The target was an ABC transporter ATP-binding protein from Bacillaceae, with the sequence: MLIKELNKLLKVHHLSKKLDENEILKNLDFQIEQGKITGLIGRNGAGKTTLLRTIVGILSPDEGSILIDDVDLNKSPISRRQIAFMSDSTNSIKQYTVNELITIYENSYPNFNKYKFIESLNKYNLPNTSLRKYSKGMKTLIYLLLTFSTGAKYVILDEPTNGLDPVVKRTVLQLIIEYASSNSVGVLISSHHLAELEKIIDQYLFMKDGRINSISTMEESTSQYYKLQVAFENGLPKQFEDDPSISVFSKTGKVAIIIINGNKNEYIKRMENEKPLLIEELPLTLEDLFFINDGGELYV

The starting design was a 71-residue minibinder: MILLLDQGKKALEEFVKTLGLKESEKDKAMIIFTKLPDGDNGVLLFYKKEGDKIHQGTLDRKTGEITQKIL

Folding the sequences together gives this model.
């Protein structure tokens, strides 16, 4: 008899939400695996923050439900302990000492691991003092460590790298990878820093106009899409420019950067028949995938 | 059940008002959604004025009432 794998999912099921008579979340369905990192990607105004606040219970949905391991959070209040949230601002924590934050988290999460948290503070050389004296980066690290020390199965992170210098951003991202894997924590992270996000995520959700337009893994995407730099004497041939399986990322003179959805070798052979000056495969990025899913329009 | 719409936001506003906080200080309150000790879903709110003790607000999502204690 095969041993069934336990269902270790946070599910968002038919979730809808209005704010001020405007429908912000429009019948959303997706799931987050425990131990995996899911990126929530979309332009400002797509509904990302409203979604995160609804999942964590700050906002009540108008329709739908949140389930942890198939148990509806409204039917099992104890399951609320399995979600921890880090908001996009450190203003809420900066007036406390480290010891005061320990007290708050112990009162909020019965499984808060004080000793793991203190051990992590020592690892990152974070002194036990008032947070008003900390840089934004240090406050962010402490907030992240508090969040991961709750014993929650799922961690929701709202723009955790925003406003940080590159060195601190890298430290934050490495910490997220380490804790998601070693503690088997499911992470939902929102960010508009696609280059940094792509380094850590297992799955991405593209959100536009209150809907989830695309759900995919990085593995699936890198086996389906191919980015090429090509050059032709007279520019990109019309047969490729008009091909629905080819997205033209840019054109400059004789050179074009294209993204192919389909069989790479078949398209390369077709391009070779047009006497190209250059065909070179480029690394596929999350920005390229956003471009494809967003219809190739520049948004401000 | 139906009457509990957006009570997290309402709870924050009531907590801020009760503590005499300015509107500009609203983002300094911590909000944690978790299980209350008595088994009901609740909202925990925390705020400390400089030099003061930690105030904990508890919203009972069934009744809409906010109670306070000092930690």
């Amino acid at each position: 008899m095969l041993i069934k794998e336990l269902n270790k999912l946070l599910k968002v099921h038919h979730l809808s939400k209005k704010l001020d008579e405007n429908e912000i979340l429009k019948n959303l369905d997706f799931q987050i695996e425990q131990g995996k990192i899911t990126g929530l990607i979309g332009r400002n105004g797509a509904g990302k923050t409203t979604l995160l606040r609804t999942i964590v219970g700050i906002l009540s949905p108008d329709e739908g439900s949140i389930l942890i391991d198939d148990v509806d959070l409204n039917k099992s209040p104890i399951s609320r302990r399995q979600i921890a949230f880090m908001s996009d601002s450190t203003n809420s924590i900066k007036q406390y000492t480290v010891n005061e934050l320990i007290t708050i988290y112990e009162n909020s999460y019965p499984n808060f691991n004080k000793y793991k948290f203190i051990e992590s503070l020592n690892k990152y050389n974070l002194p036990n003092t008032s947070l008003r004296k900390y840089s934004k980066g240090m406050k962010t690290l402490i907030y992240l460590l508090l969040t991961f020390s709750t014993g929650a199965k799922y961690v929701i992170l709202d723009e955790p790298t925003n406003g940080l210098d590159p060195v601190v951003k890298r430290t934050v991202l490495q910490l997220i990878i380490e804790y998601a894997s070693s503690n088997s924590v499911g992470v939902l992270i929102s960010s508009h820093h696609l280059a940094e996000l792509e380094k850590i995520i297992d799955q991405y959700l593209f959100m536009k106009d209150g809907r989830i337009n695309s759900i995919s893994t990085m593995e699936e995407s890198t086996s389906q899409y191919y980015k090429l730099q090509v050059a032709f004497e007279n520019g990109l041939p019309k047969q490729f420019e008009d091909d629905p399986s080819i997205s033209v990322f840019s054109k400059t003179g004789k050179v074009a950067i294209i993204i192919i959805n389909g069989n790479k070798n078949e398209y390369i052979k077709r391009m070779e028949n047009e006497k190209p000056l250059l065909i070179e495969e480029l690394p596929l990025t999350l920005e390229d995938l956003f471009f494809i899913n967003d219809g190739g329009e520049l948004y401000v | 059940m139906i009457l509990l719409l957006d009570q997290g936001k309402k709870a924050l506003e009531e907590f801020v008002k009760t503590l005499g906080l300015k509107e500009s200080e609203k983002d300094k309150a911590m909000i944690i959604f978790t299980k209350l000790p008595d088994g009901d879903n609740g909202v925990l709110l925390f705020y400390k004025k400089e030099g003061d003790k930690i105030h904990q607000g508890t919203l009972d999502r069934k009744t809409g009432e906010i109670t306070q204690k000092i930690l």

The binder's first strand lay across the site, touching the target's loops at G57–I58 and S92–Y96 and its helices at P77–R81 and I104–S108. Binder residues F46, K48 and I54 gathered around the target's Y96, E100 and I104. All structures and effects on binding described here were computed by a prediction model, not measured in a laboratory.

## Round 1: L44E and F46V

In the prediction, L44E with F46V seemed to do little to binding. Both second-strand positions lost their contacts, L44 with the target's S108 and F46 with its Y96 and I104. A new hydrogen bond from binder R61 to the backbone of target G57 may have compensated. The starting design was retained.

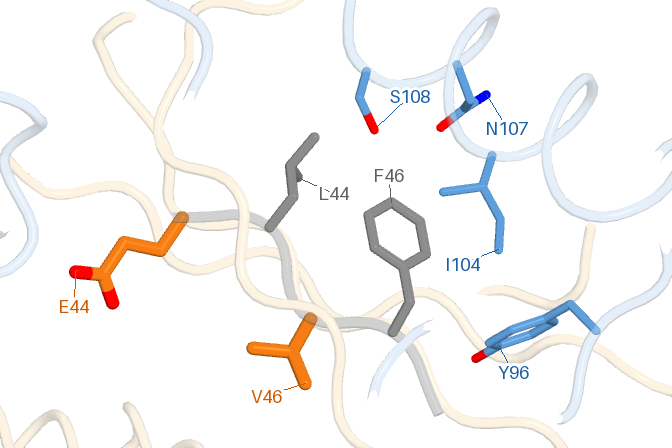
Edits F46V and L44E, with old side chains in gray, new ones in orange and target residues Y96, I104, N107 and S108 in blue. Only one of the repeated predictions is pictured each time, with dashes for its possible hydrogen bonds; the text goes by what most predictions agree on, which may be fewer bonds.

## Round 2: K48N

The predicted effect of K48N was a large decrease in binding. This loop lysine had formed a salt bridge with the target's E100, hydrogen-bonded to its Q95 backbone and rested against its Y96. Asparagine, shorter and uncharged, probably could not do the same work, although the variant could not be placed reliably.

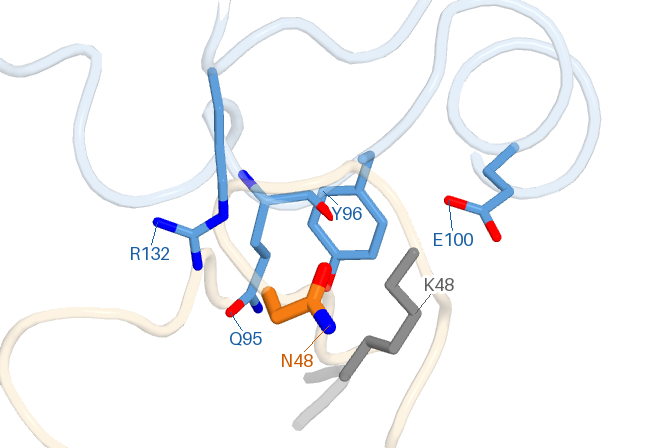
K48N laid onto the earlier pose, beside target Q95, Y96, E100 and R132.

## Round 3: F46I and K48N

With F46I and K48N together, the binder was expected to bind far worse. Again no dependable pose emerged. Because K48N had been very damaging alone, the result said little about replacing the ring that lay against target I104.

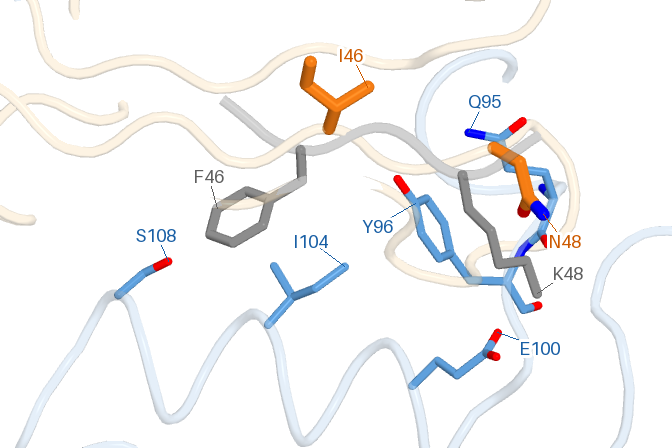
K48N and F46I laid onto the earlier pose, near target Q95, Y96, E100 and I104.

## Round 4: Y47Q and R61V

The model estimated that Y47Q with R61V diminished binding. Binder Y47, in the second strand, had only grazed target Q95 and Y96, and the binder's loop residue R61 had no consistent partner. These sparse contacts did not explain the loss, and the variant's placement was uncertain.

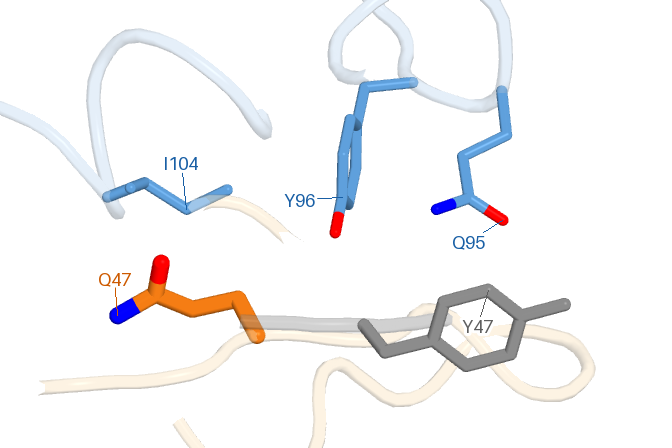
Y47Q beside target Q95, Y96 and I104.

## Round 5: F46S and K69S

The F46S and K69S edits seemed to hurt predicted binding, and left the pose in doubt. A small, polar serine would cover target I104 poorly, whereas binder K69, in the fourth strand, had scarcely reached target N107. Still, a variant with valine at 46 had been tolerated, so the ring was apparently dispensable, and neither edit could be blamed alone.

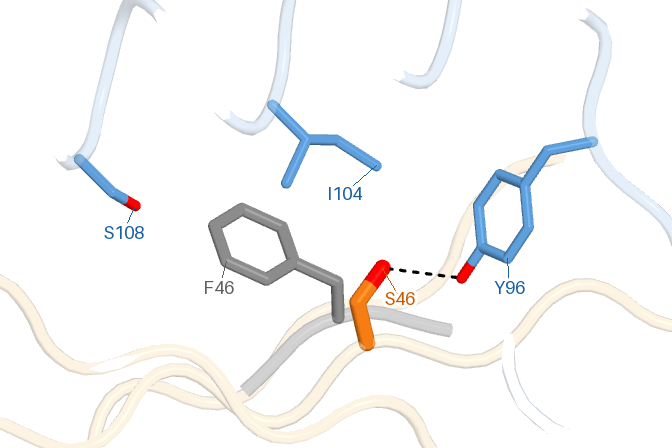
F46S beside target Y96, I104 and S108.

## Round 6: D27S

For D27S, the computed change in binding was negligible. The aspartate, in the second helix, had hydrogen-bonded to target N91, while serine only brushed that residue and neighboring S92. The salt bridge from binder D6 to target K17 also disappeared, suggesting that neither interaction was essential. The starting design remained the best design so far.

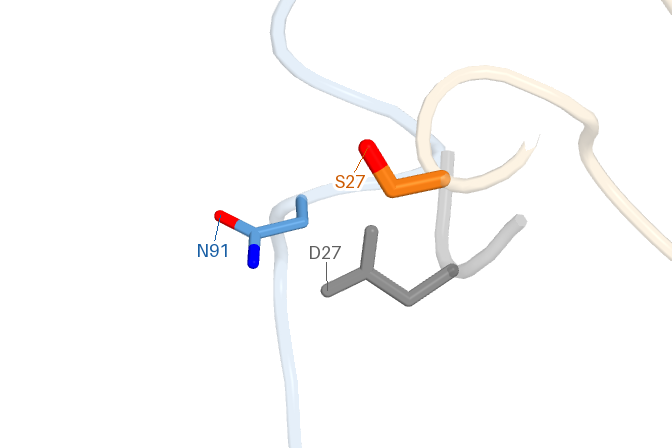
D27S beside target N91.

## Round 7: F33A

Once F33A was made, the binder was predicted to bind far better. Alanine kept the first strand's contacts with target G57 and I58, and three interactions appeared elsewhere: a salt bridge from binder K9 to target D20, and hydrogen bonds from binder Q56 and R61 to target N107 and the G57 backbone, respectively. The smaller side chain probably let the binder settle more closely. F33A was carried forward.

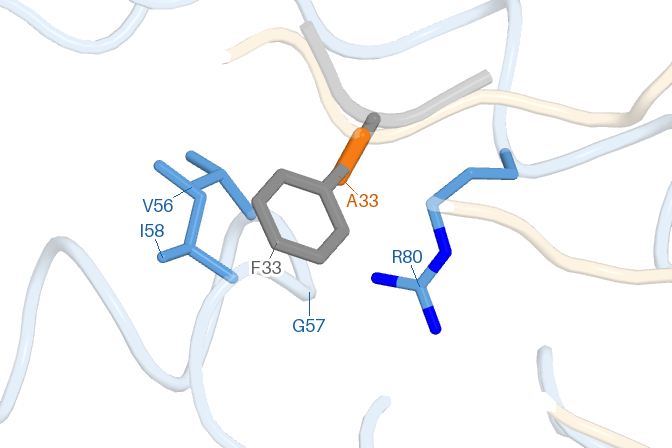
F33A beside target V56, G57, I58 and R80.

## Round 8: A33L

The model estimated that A33L sharply weakened binding. Leucine touched target G57 but no longer I58, and binder K9 lost its salt bridge. With both leucine and phenylalanine faring much worse than alanine, this position appeared to have little room for bulk. Alanine stayed.

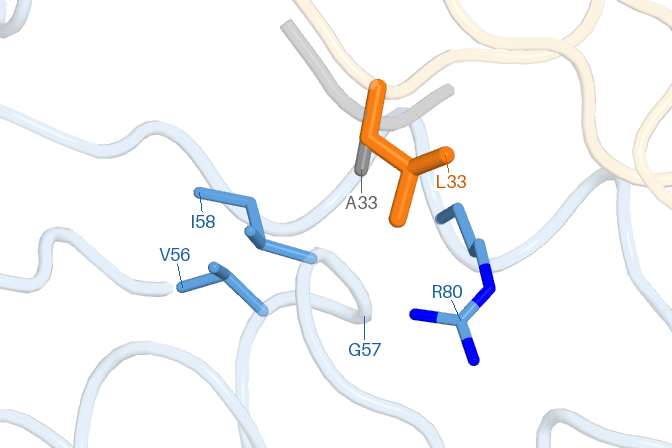
A33L beside target V56, G57, I58 and R80.

## Round 9: D40F and L44V

The second-strand edits D40F and L44V appeared to harm modelled binding. Phenylalanine made less contact with target P77 than aspartate had, and the shorter valine fell away from target S108. Binder T34 also lost its hydrogen bond to that serine's backbone. Loosening at either spot could have mattered, and neither edit was kept.

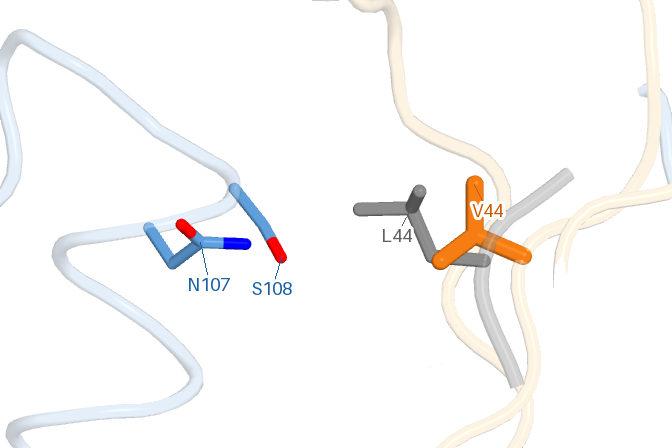
L44V beside target N107 and S108.

## Round 10: L5D

The predicted result of L5D was an increase in binding. The loop leucine had made no lasting contact, whereas aspartate lay against target L59 and hydrogen-bonded to both the backbone and side chain of target S60. A carboxylate suits such a site because it can accept bonds from an amide and a hydroxyl together. Binder L3 also gained contacts with target L19 and T50, although binder K9 lost its salt bridge. L5D joined F33A in the best design so far.

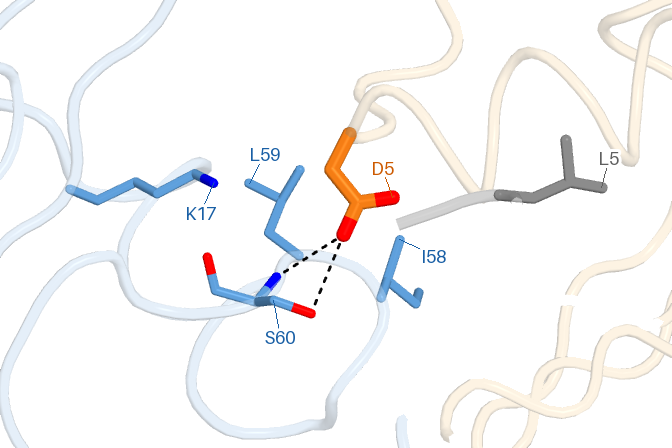
L5D, with the old binder laid onto the new pose, beside target K17, I58, L59 and S60.

## Round 11: L36R and K48Q

With L36R and K48Q, the binder was expected to bind far worse. Position 36, in the first strand, only skimmed target R81 before and after. Glutamine at 48 still met target Y96, but a hydrogen bond replaced the salt bridge to target E100. Together with K48N, this suggested a need for positive charge at 48, though the added arginine could have contributed to the loss. Both edits were dropped.

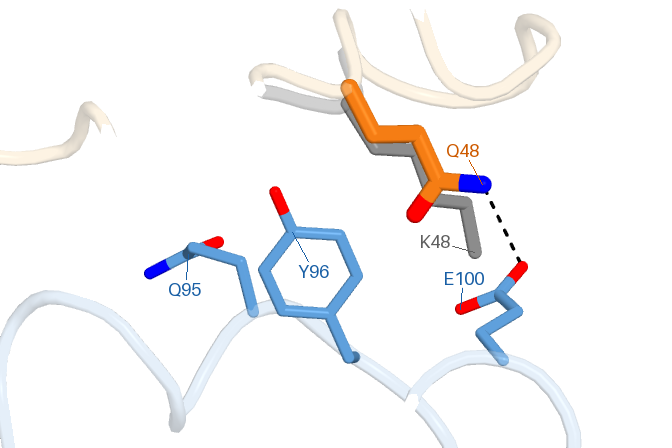
K48Q beside target Q95, Y96 and E100.

## Round 12: D5E and K35I

The model estimated that D5E with K35I reduced binding. The longer glutamate traded the hydrogen bonds with target S60 for a salt bridge to target K17, and binder L3 lost its packing. In the first strand, isoleucine lay against target P77, I78, R80 and R81, removing a close pairing of positive charges but also a backbone hydrogen bond to R81. The two effects could not be separated, and the pair was set aside.

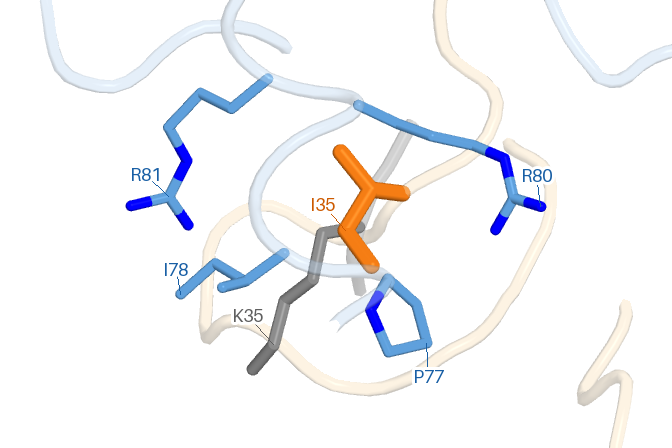
K35I beside target P77, I78, R80 and R81.

## Round 13: A29R and Y47F

A29R with Y47F seemed to hurt predicted binding greatly. The loop arginine gained a backbone-to-backbone hydrogen bond with target S92, and phenylalanine kept the backbone bond to target Y96 while exchanging contact with target Q95 for I104. However, the binder shifted, separating its M30 from target S92 and I93 and costing its D5 a bond to target S60. That rearrangement may have outweighed the local gains. Neither edit was retained.

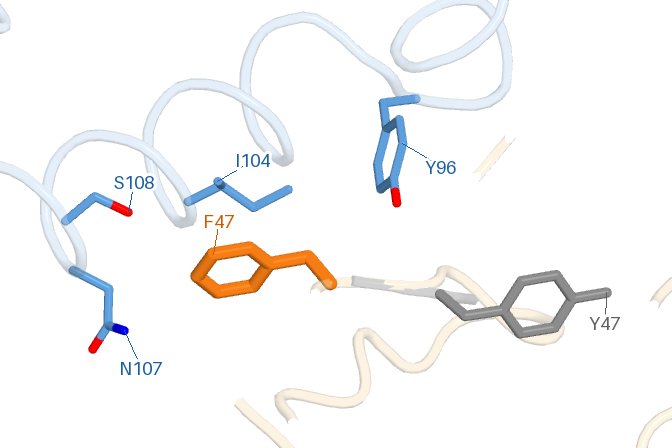
Y47F, with the old binder laid onto the new pose, beside target Y96, I104, N107 and S108.

## Round 14: I32F

For I32F, the computed change was a decrease in binding. The ring kept this first-strand position's contacts with target S108 and Y109 and added I104 and Y105, but binder Q56 lost its hydrogen bond to target N107. The extra bulk perhaps disturbed the fit along this helix despite touching more of it. Isoleucine stayed.

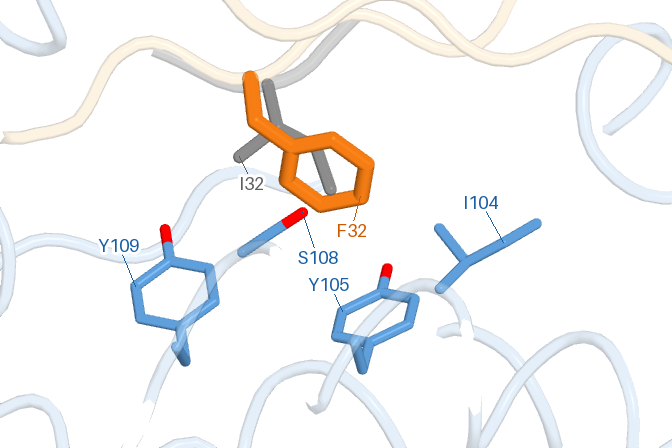
I32F beside target I104, Y105, S108 and Y109.

## Round 15: A29I and K35T

With A29I and K35T, the binder was predicted to bind better. Position 29 remained at the fringe of target S92. Threonine preserved the packing against target P77, I78 and R81, and hydrogen-bonded to the P77 backbone in place of the earlier backbone bond to R81. It also removed a positive charge beside that arginine. This offered a plausible explanation, but neither edit was tested alone. Both were kept.

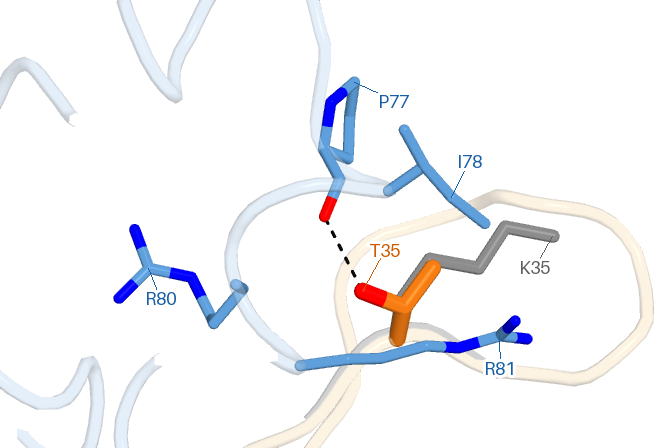
K35T beside target P77, I78, R80 and R81.

## The resulting design

The best design overall carried L5D, A29I, F33A and K35T, and was predicted to bind far better than the start, with a confidently modelled interface. Its sequence was: MILLDDQGKKALEEFVKTLGLKESEKDKIMIIATTLPDGDNGVLLFYKKEGDKIHQGTLDRKTGEITQKIL

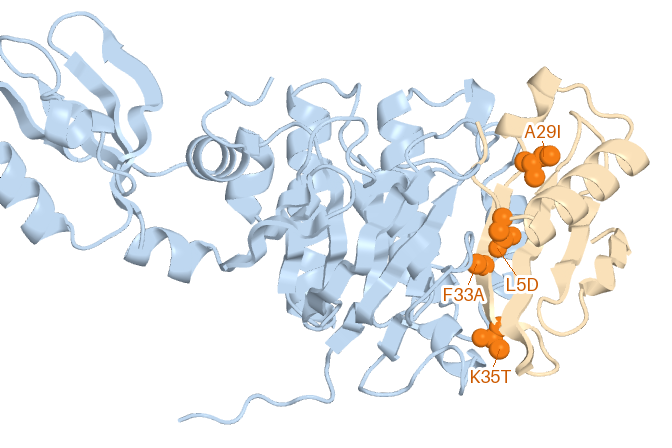
The final complex, with the target in pale blue, the binder in pale orange and side chains that differ from the start as orange spheres.

Against this target, the predictions most clearly favored a small residue at binder position 33 against target G57 and I58, a lysine at 48 paired with target E100, and an aspartate at 5 bonded to target S60. Binder M30, I32, L44, F46 and I54 supplied hydrophobic packing across the target surface from S92 to Y109. Less certainly, the predictions favored a neutral, hydrogen-bonding side chain at binder position 35, beside target R81. They argued against adding bulk at 32 or 33, removing the charge at 48, and assuming that more contacts meant a better fit.